Substitutions in a minibinder against a Methylophaga tail terminator

The starting design is a 71-residue minibinder that lays two helices against the tail terminator of Methylophaga sp. All structures and binding effects described here are computed, and none has been measured.

Target sequence, possibly one domain of the protein: MNWFLVMTAMLAALKTDENLSGIGIRAGALVPVPTEPEVRLIRGPSQPKTNEPGSVNELTIWVECWEVDDEAVDPMIGYQKLADLEGRVITAINRFGAGDQRIDGKKIRVRPGRAEPDGDIFRPMVGSRTAVVISWQ

Starting design: SELKKEFRKFVRKVLREAEDVEDSILFSAAEVLKEAGGDDEEAVEEAEEIYDAVEEFGKEFSKAAEKILEQ

The binder's first helix follows a target strand and loop, with Glu19 and Asp20 forming salt bridges to target Arg26 and Leu15 resting on target Leu30 and Val31. Binder Ile25, Leu26 and Ala29, with Val44, Ala47, Glu48 and Tyr51 from the second helix, surround Phe4 on a target helix. Substitutions always refer to the binder.

The first candidate, Glu17→Ala + Ala18→Leu, scores above the starting design. Position 17 has no persistent target contact either way, but Leu18 lies against target Leu30, which alanine only grazed. Binder Phe27 also picks up target Ala12. Better hydrophobic cover of the loop is a plausible cause, though the substitutions are not separated. Both are kept, making this the current lead.

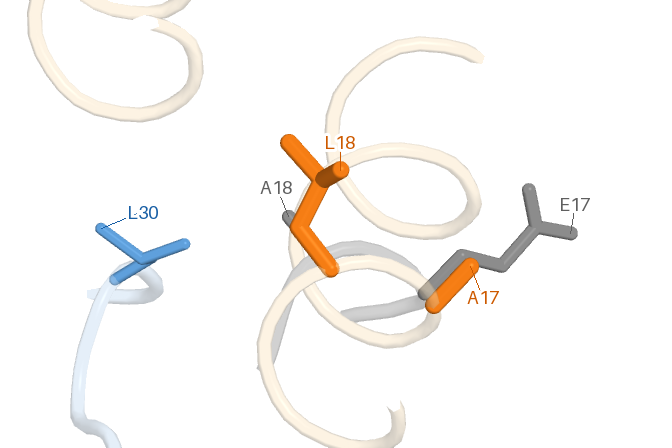
Ala18→Leu and Glu17→Ala with target Leu30; old side chains are gray, new ones orange and target residues blue. Here and below, any dashes link polar atoms that lie close in one sampled model; a bond that most other predictions lack is treated as absent in the text.

Leu33→Ile + Ala43→Pro + Asp52→Glu scores about level with the current lead and is not adopted. On the second helix, the longer Glu52 keeps the salt bridge to target Arg43 and reaches target Trp3. Ile33 only skims target Leu5 and Thr8, and position 43 stays off the interface. The added contact brings no net gain here.

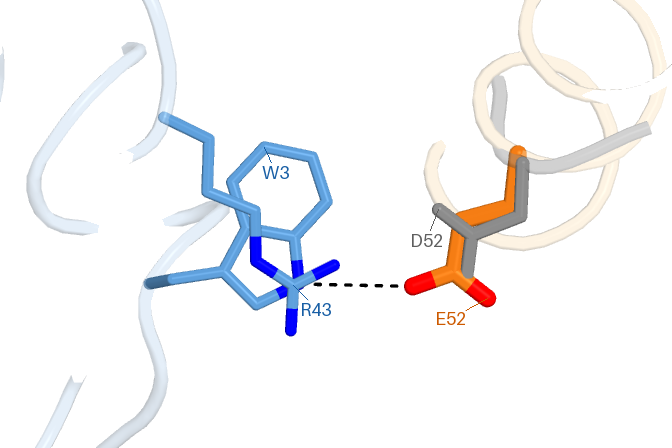
Asp52→Glu with target Trp3 and Arg43.

Glu19→Tyr + Val44→Trp is strongly disfavored by the calculation, which cannot place the binder reliably. Glu19 had paired with target Arg26 and hydrogen-bonded to the backbone of target Leu30 and Val31, while Val44 fitted against target Phe4 and Leu5. Losing the carboxylate, crowding the target helix with tryptophan, or both could be responsible.

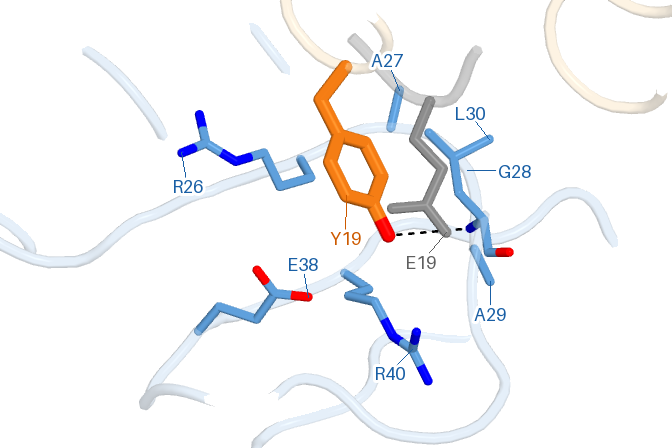
Glu19→Tyr with target Arg26 through Leu30, Glu38 and Arg40.

Arg16→Met + Asp52→Glu scores below the current lead. Although close to the like charges of target Arg26 and Arg40, binder Arg16 makes a salt bridge to target Glu38 and lies along target Arg26 and Val31. Methionine loses the bridge and hardly reaches either neighbor. Glu52 adds a hydrogen bond to target Trp3 and was tolerated earlier, so position 16 is the likelier cause.

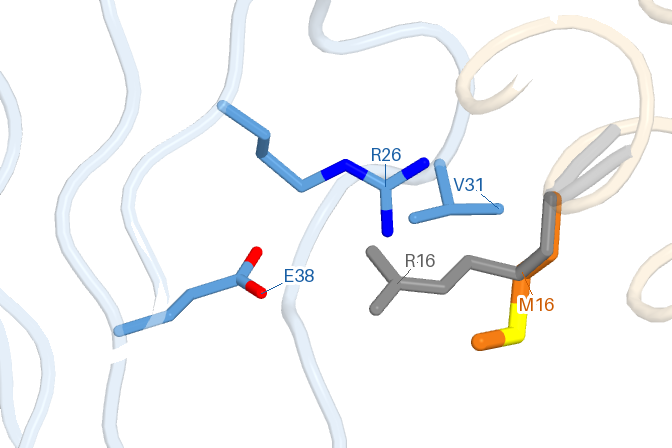
Arg16→Met with target Arg26, Val31 and Glu38.

With Leu18→Glu + Ala47→Ile + Glu48→Gly, the design scores far below the current lead, and no dependable binding arrangement emerges. Glycine cannot replace the hydrogen bonds from Glu48 to target Asn2 and Trp3, and may loosen the second helix. Isoleucine may also be too bulky where Ala47 met target Phe4, and Glu18 brings a charge beside target Leu30.

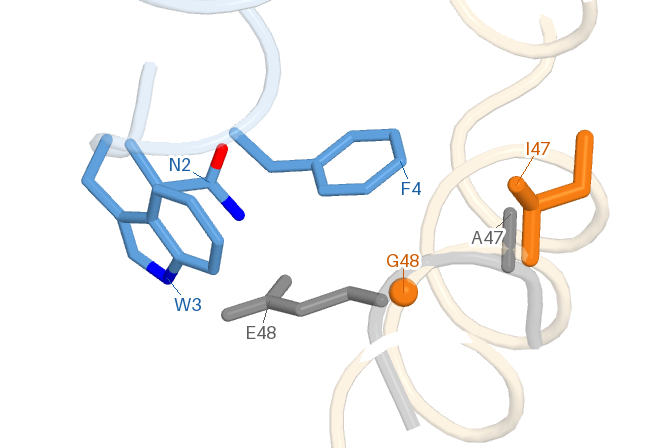
Glu48→Gly and Ala47→Ile, overlaid on the earlier design's pose, with target Asn2, Trp3 and Phe4.

The calculation disfavors Leu26→Gly + Glu48→Leu. Binder Leu26 sits among target Phe4, Met7, Thr8, Leu11 and Ala27, and glycine probably leaves that largely nonpolar space empty. Leu48 touches target Trp3 and Phe4 but gives up the hydrogen bonds. Neighbors shift too: binder Ile25 loses target Phe4, while binder Tyr51 gains target Met7 and Gly28.

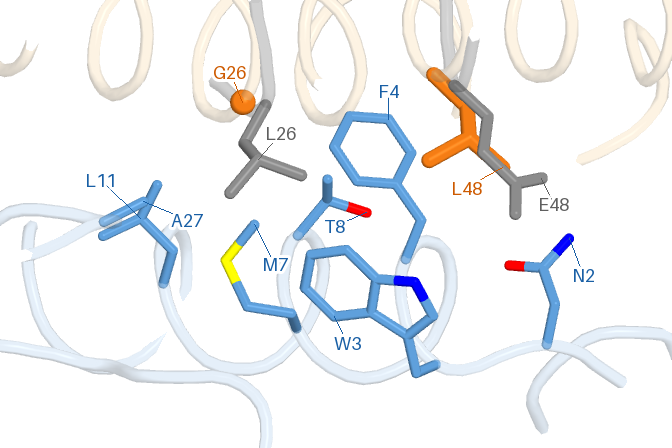
Leu26→Gly and Glu48→Leu with target Asn2, Trp3, Phe4, Met7, Thr8, Leu11 and Ala27.

Leu18→Glu + Phe27→Val leaves the score essentially unchanged, and the current lead stays. Glu18 still rests on target Leu30, presumably through its methylene groups. Val27 keeps target Lys15 but loses target Ala12. This tolerance of Glu18 suggests that the earlier candidate containing it suffered mainly at positions 47 and 48.

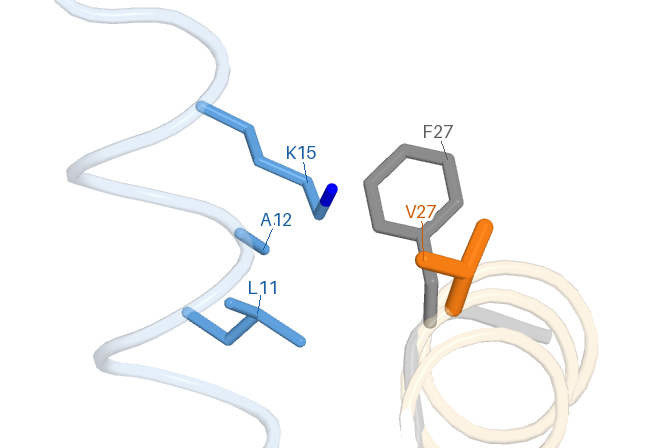
Phe27→Val with target Leu11, Ala12 and Lys15.

Ala47→His + Tyr51→His scores far below the current lead, with no trustworthy placement on the target. Both original residues met target Phe4, and Tyr51 also covered target Trp3. Polar imidazole rings may suit this aromatic patch poorly, and position 47 may lack room for one.

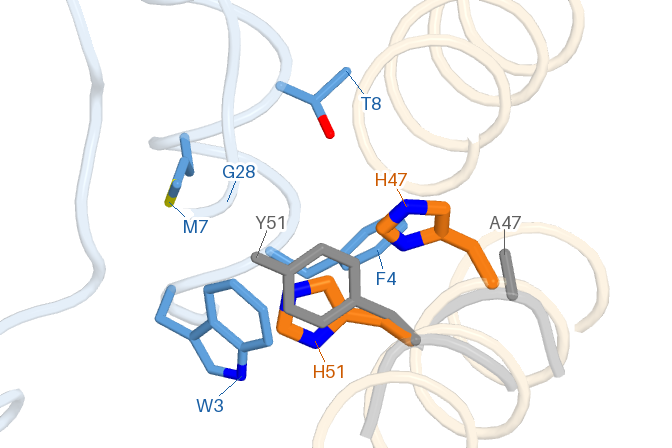
Tyr51→His and Ala47→His, overlaid on the earlier design's pose, with target Trp3, Phe4, Met7, Thr8 and Gly28.

Asp23→Thr + Phe27→Leu + Asp52→Glu is strongly favored by the calculation, and all three pass into the current lead. Thr23 keeps the hydrogen bond to the backbone of target Ala27, while giving up a salt bridge to target Lys15 and contact with target Arg26. Leu27 trades target Ala12 for target Leu11 and retains target Lys15. Glu52 again adds target Trp3. A closer nonpolar fit around target Leu11 may contribute, but the contacts do not fully explain so large a gain.

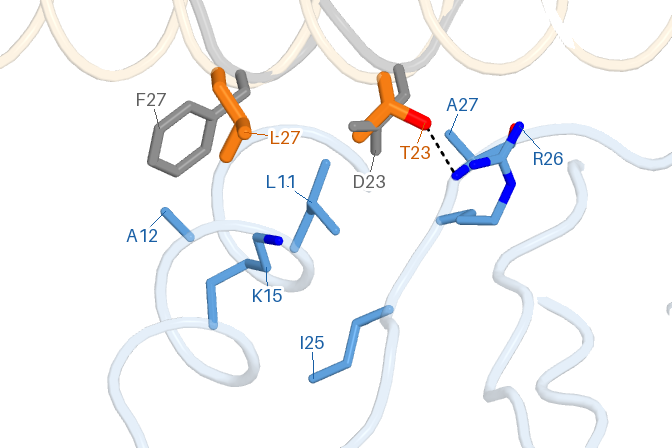
Asp23→Thr and Phe27→Leu with target Leu11, Ala12, Lys15 and Ile25 through Ala27.

Arg16→His + Glu19→Met + Ala29→His scores far below this new lead. His16 hydrogen-bonds to target Arg26 but loses the bridge to target Glu38. Met19 spreads across the target loop without glutamate's salt bridge or backbone hydrogen bonds, and His29 adds target Thr8. Binder Leu15 also slips off target Val31. The new packing apparently cannot make up for the lost polar network.

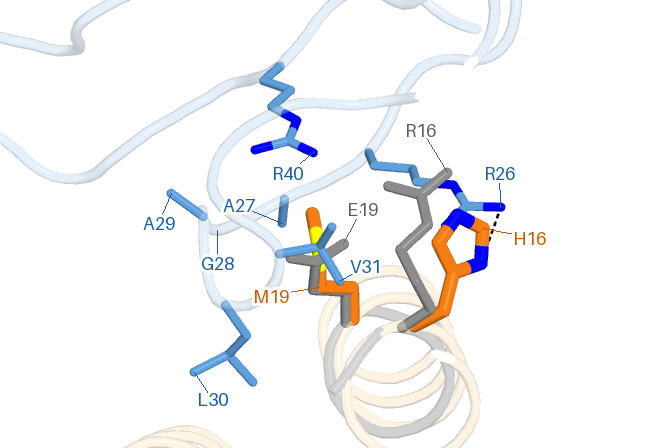
Glu19→Met and Arg16→His with target Arg26 through Val31 and Arg40.

Val21→Ile + Lys63→Arg makes no appreciable difference and is set aside. These are conservative changes, one on each helix, at positions that have no lasting target contact before or after.

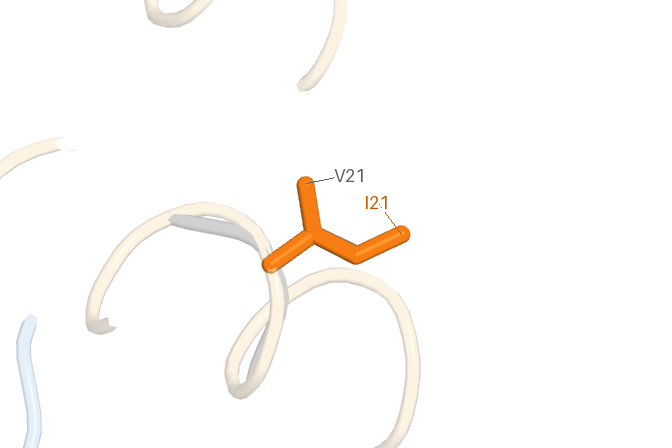
Val21→Ile, with no target residue near enough to draw.

Ser24→Asp + Val32→Ala + Leu33→Ile scores on a par with the current lead, which is retained. Positions 24 and 32 of the first helix do not engage the target, and Ile33 again only brushes target Leu5 and Thr8.

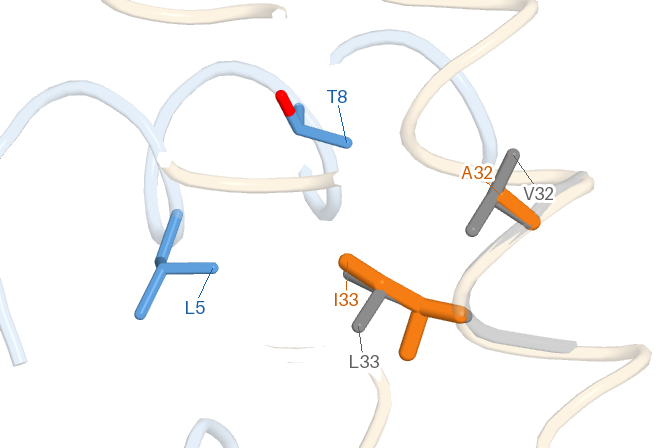
Leu33→Ile and Val32→Ala with target Leu5 and Thr8.

Glu22→Tyr + Thr23→Val + Tyr51→Phe is disfavored. Tyr22 settles onto target Ala27, Gly28 and Leu30, which glutamate only skimmed, and Phe51 keeps target Trp3 and Phe4. Binder Glu55 gains a bridge to target Arg43. Val23 meets target Arg26 but lacks the hydroxyl to bond with the backbone of target Ala27. That loss is a plausible cause, though it is not tested alone.

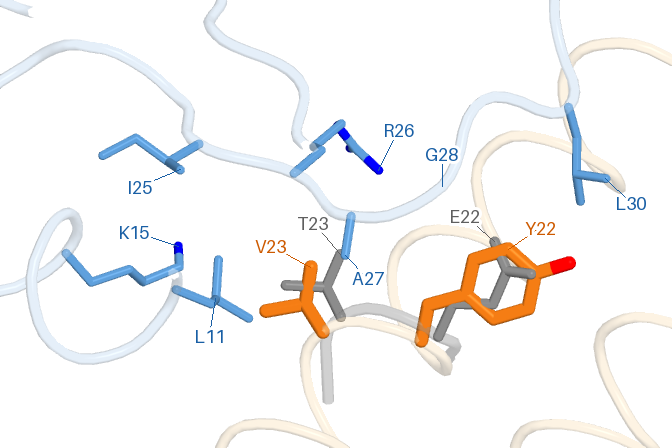
Thr23→Val and Glu22→Tyr with target Leu11, Lys15, Ile25 through Gly28 and Leu30.

Leu18→Ala + Leu27→Phe, which restores two starting residues, scores below the current lead. Ala18 scarcely reaches target Leu30, whereas Phe27 keeps target Leu11 and Lys15. At least one of the leucines therefore seems useful, and the visible loss is at position 18.

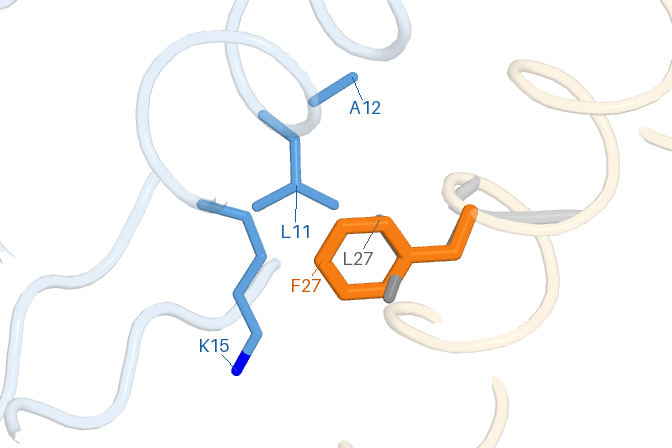
Leu27→Phe with target Leu11, Ala12 and Lys15.

For Ile25→Val + Glu48→Asp, the score is below that of the current lead. Both shorter side chains still touch target Phe4, but Asp48 lacks the hydrogen bond to target Asn2. Because the charge is unchanged, reach may be what matters, although valine could share the blame.

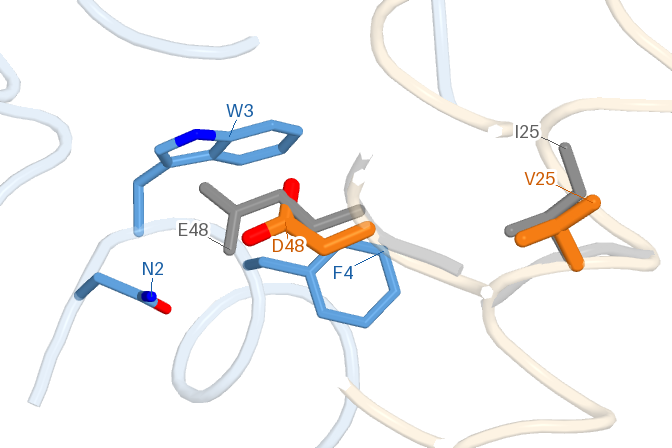
Glu48→Asp and Ile25→Val with target Asn2, Trp3 and Phe4.

Glu22→Met + Val32→Ala scores about the same as the current lead and is not kept. Met22 replaces glancing contacts along the target loop with firmer contact on target Leu30, and Ala32 stays clear of the target. With binder Leu15 and Leu18 already there, further cover may add little.

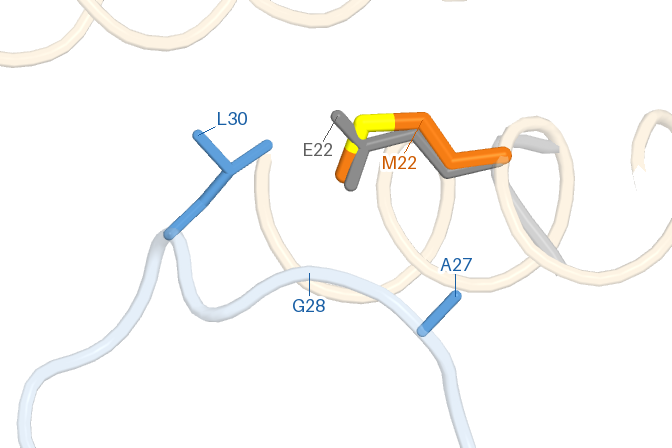
Glu22→Met with target Ala27, Gly28 and Leu30.

The calculation strongly disfavors Arg16→Asp + Leu27→Arg + Leu33→Tyr. Asp16 pairs with target Arg26 but abandons target Glu38 and Val31. Arg27 only grazes target Leu11 and leaves target Lys15, perhaps through charge repulsion. Tyr33 gains target Leu5 and a hydrogen bond to the backbone of target Asp104, which apparently cannot offset these losses.

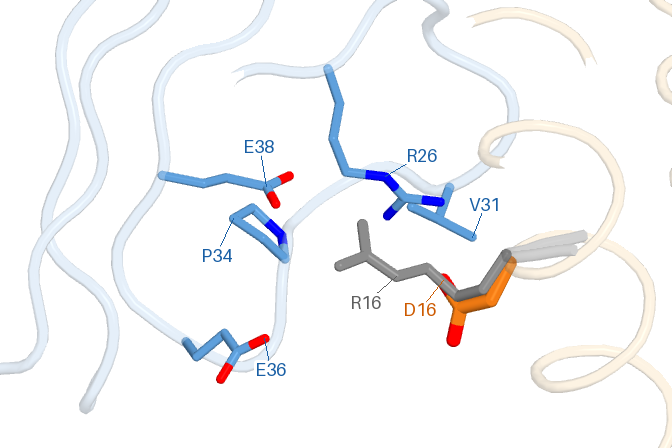
Arg16→Asp with target Arg26, Val31, Pro34, Glu36 and Glu38.

The best design overall carries Glu17→Ala + Ala18→Leu + Asp23→Thr + Phe27→Leu + Asp52→Glu. It scores far above the start, and its interface is predicted with confidence.

Final design: SELKKEFRKFVRKVLRALEDVETSILLSAAEVLKEAGGDDEEAVEEAEEIYEAVEEFGKEFSKAAEKILEQ

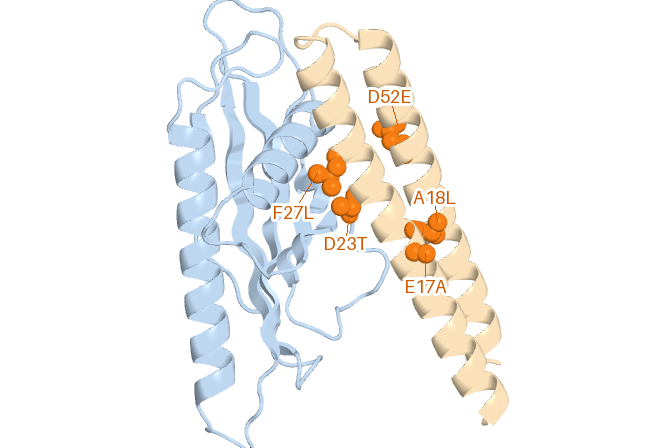
The final complex, with the target pale blue, the binder pale orange and side chains that differ from the start as orange spheres.

Since every candidate combines substitutions, preferences at single positions are inferred. Along the target's strand and loop, the predictions favor specific polar partners: binder Arg16 for target Glu38, binder Glu19 for target Arg26 and the loop backbone, and binder Thr23 for the backbone of target Ala27. Binder position 18 appears to need enough length to join Leu15 on target Leu30.

Against the target helix, they favor leucines at binder positions 26 and 27, compact nonpolar residues at 29, 44 and 47, and Ile25 and an aromatic Tyr51 beside target Phe4. Glutamates at binder positions 48 and 52 reach target Asn2 and Arg43. The predictions disfavor trading the polar anchors for extra packing, putting glycine in the interface, crowding target Phe4 with bulky or polar groups, and placing a positive charge by target Lys15.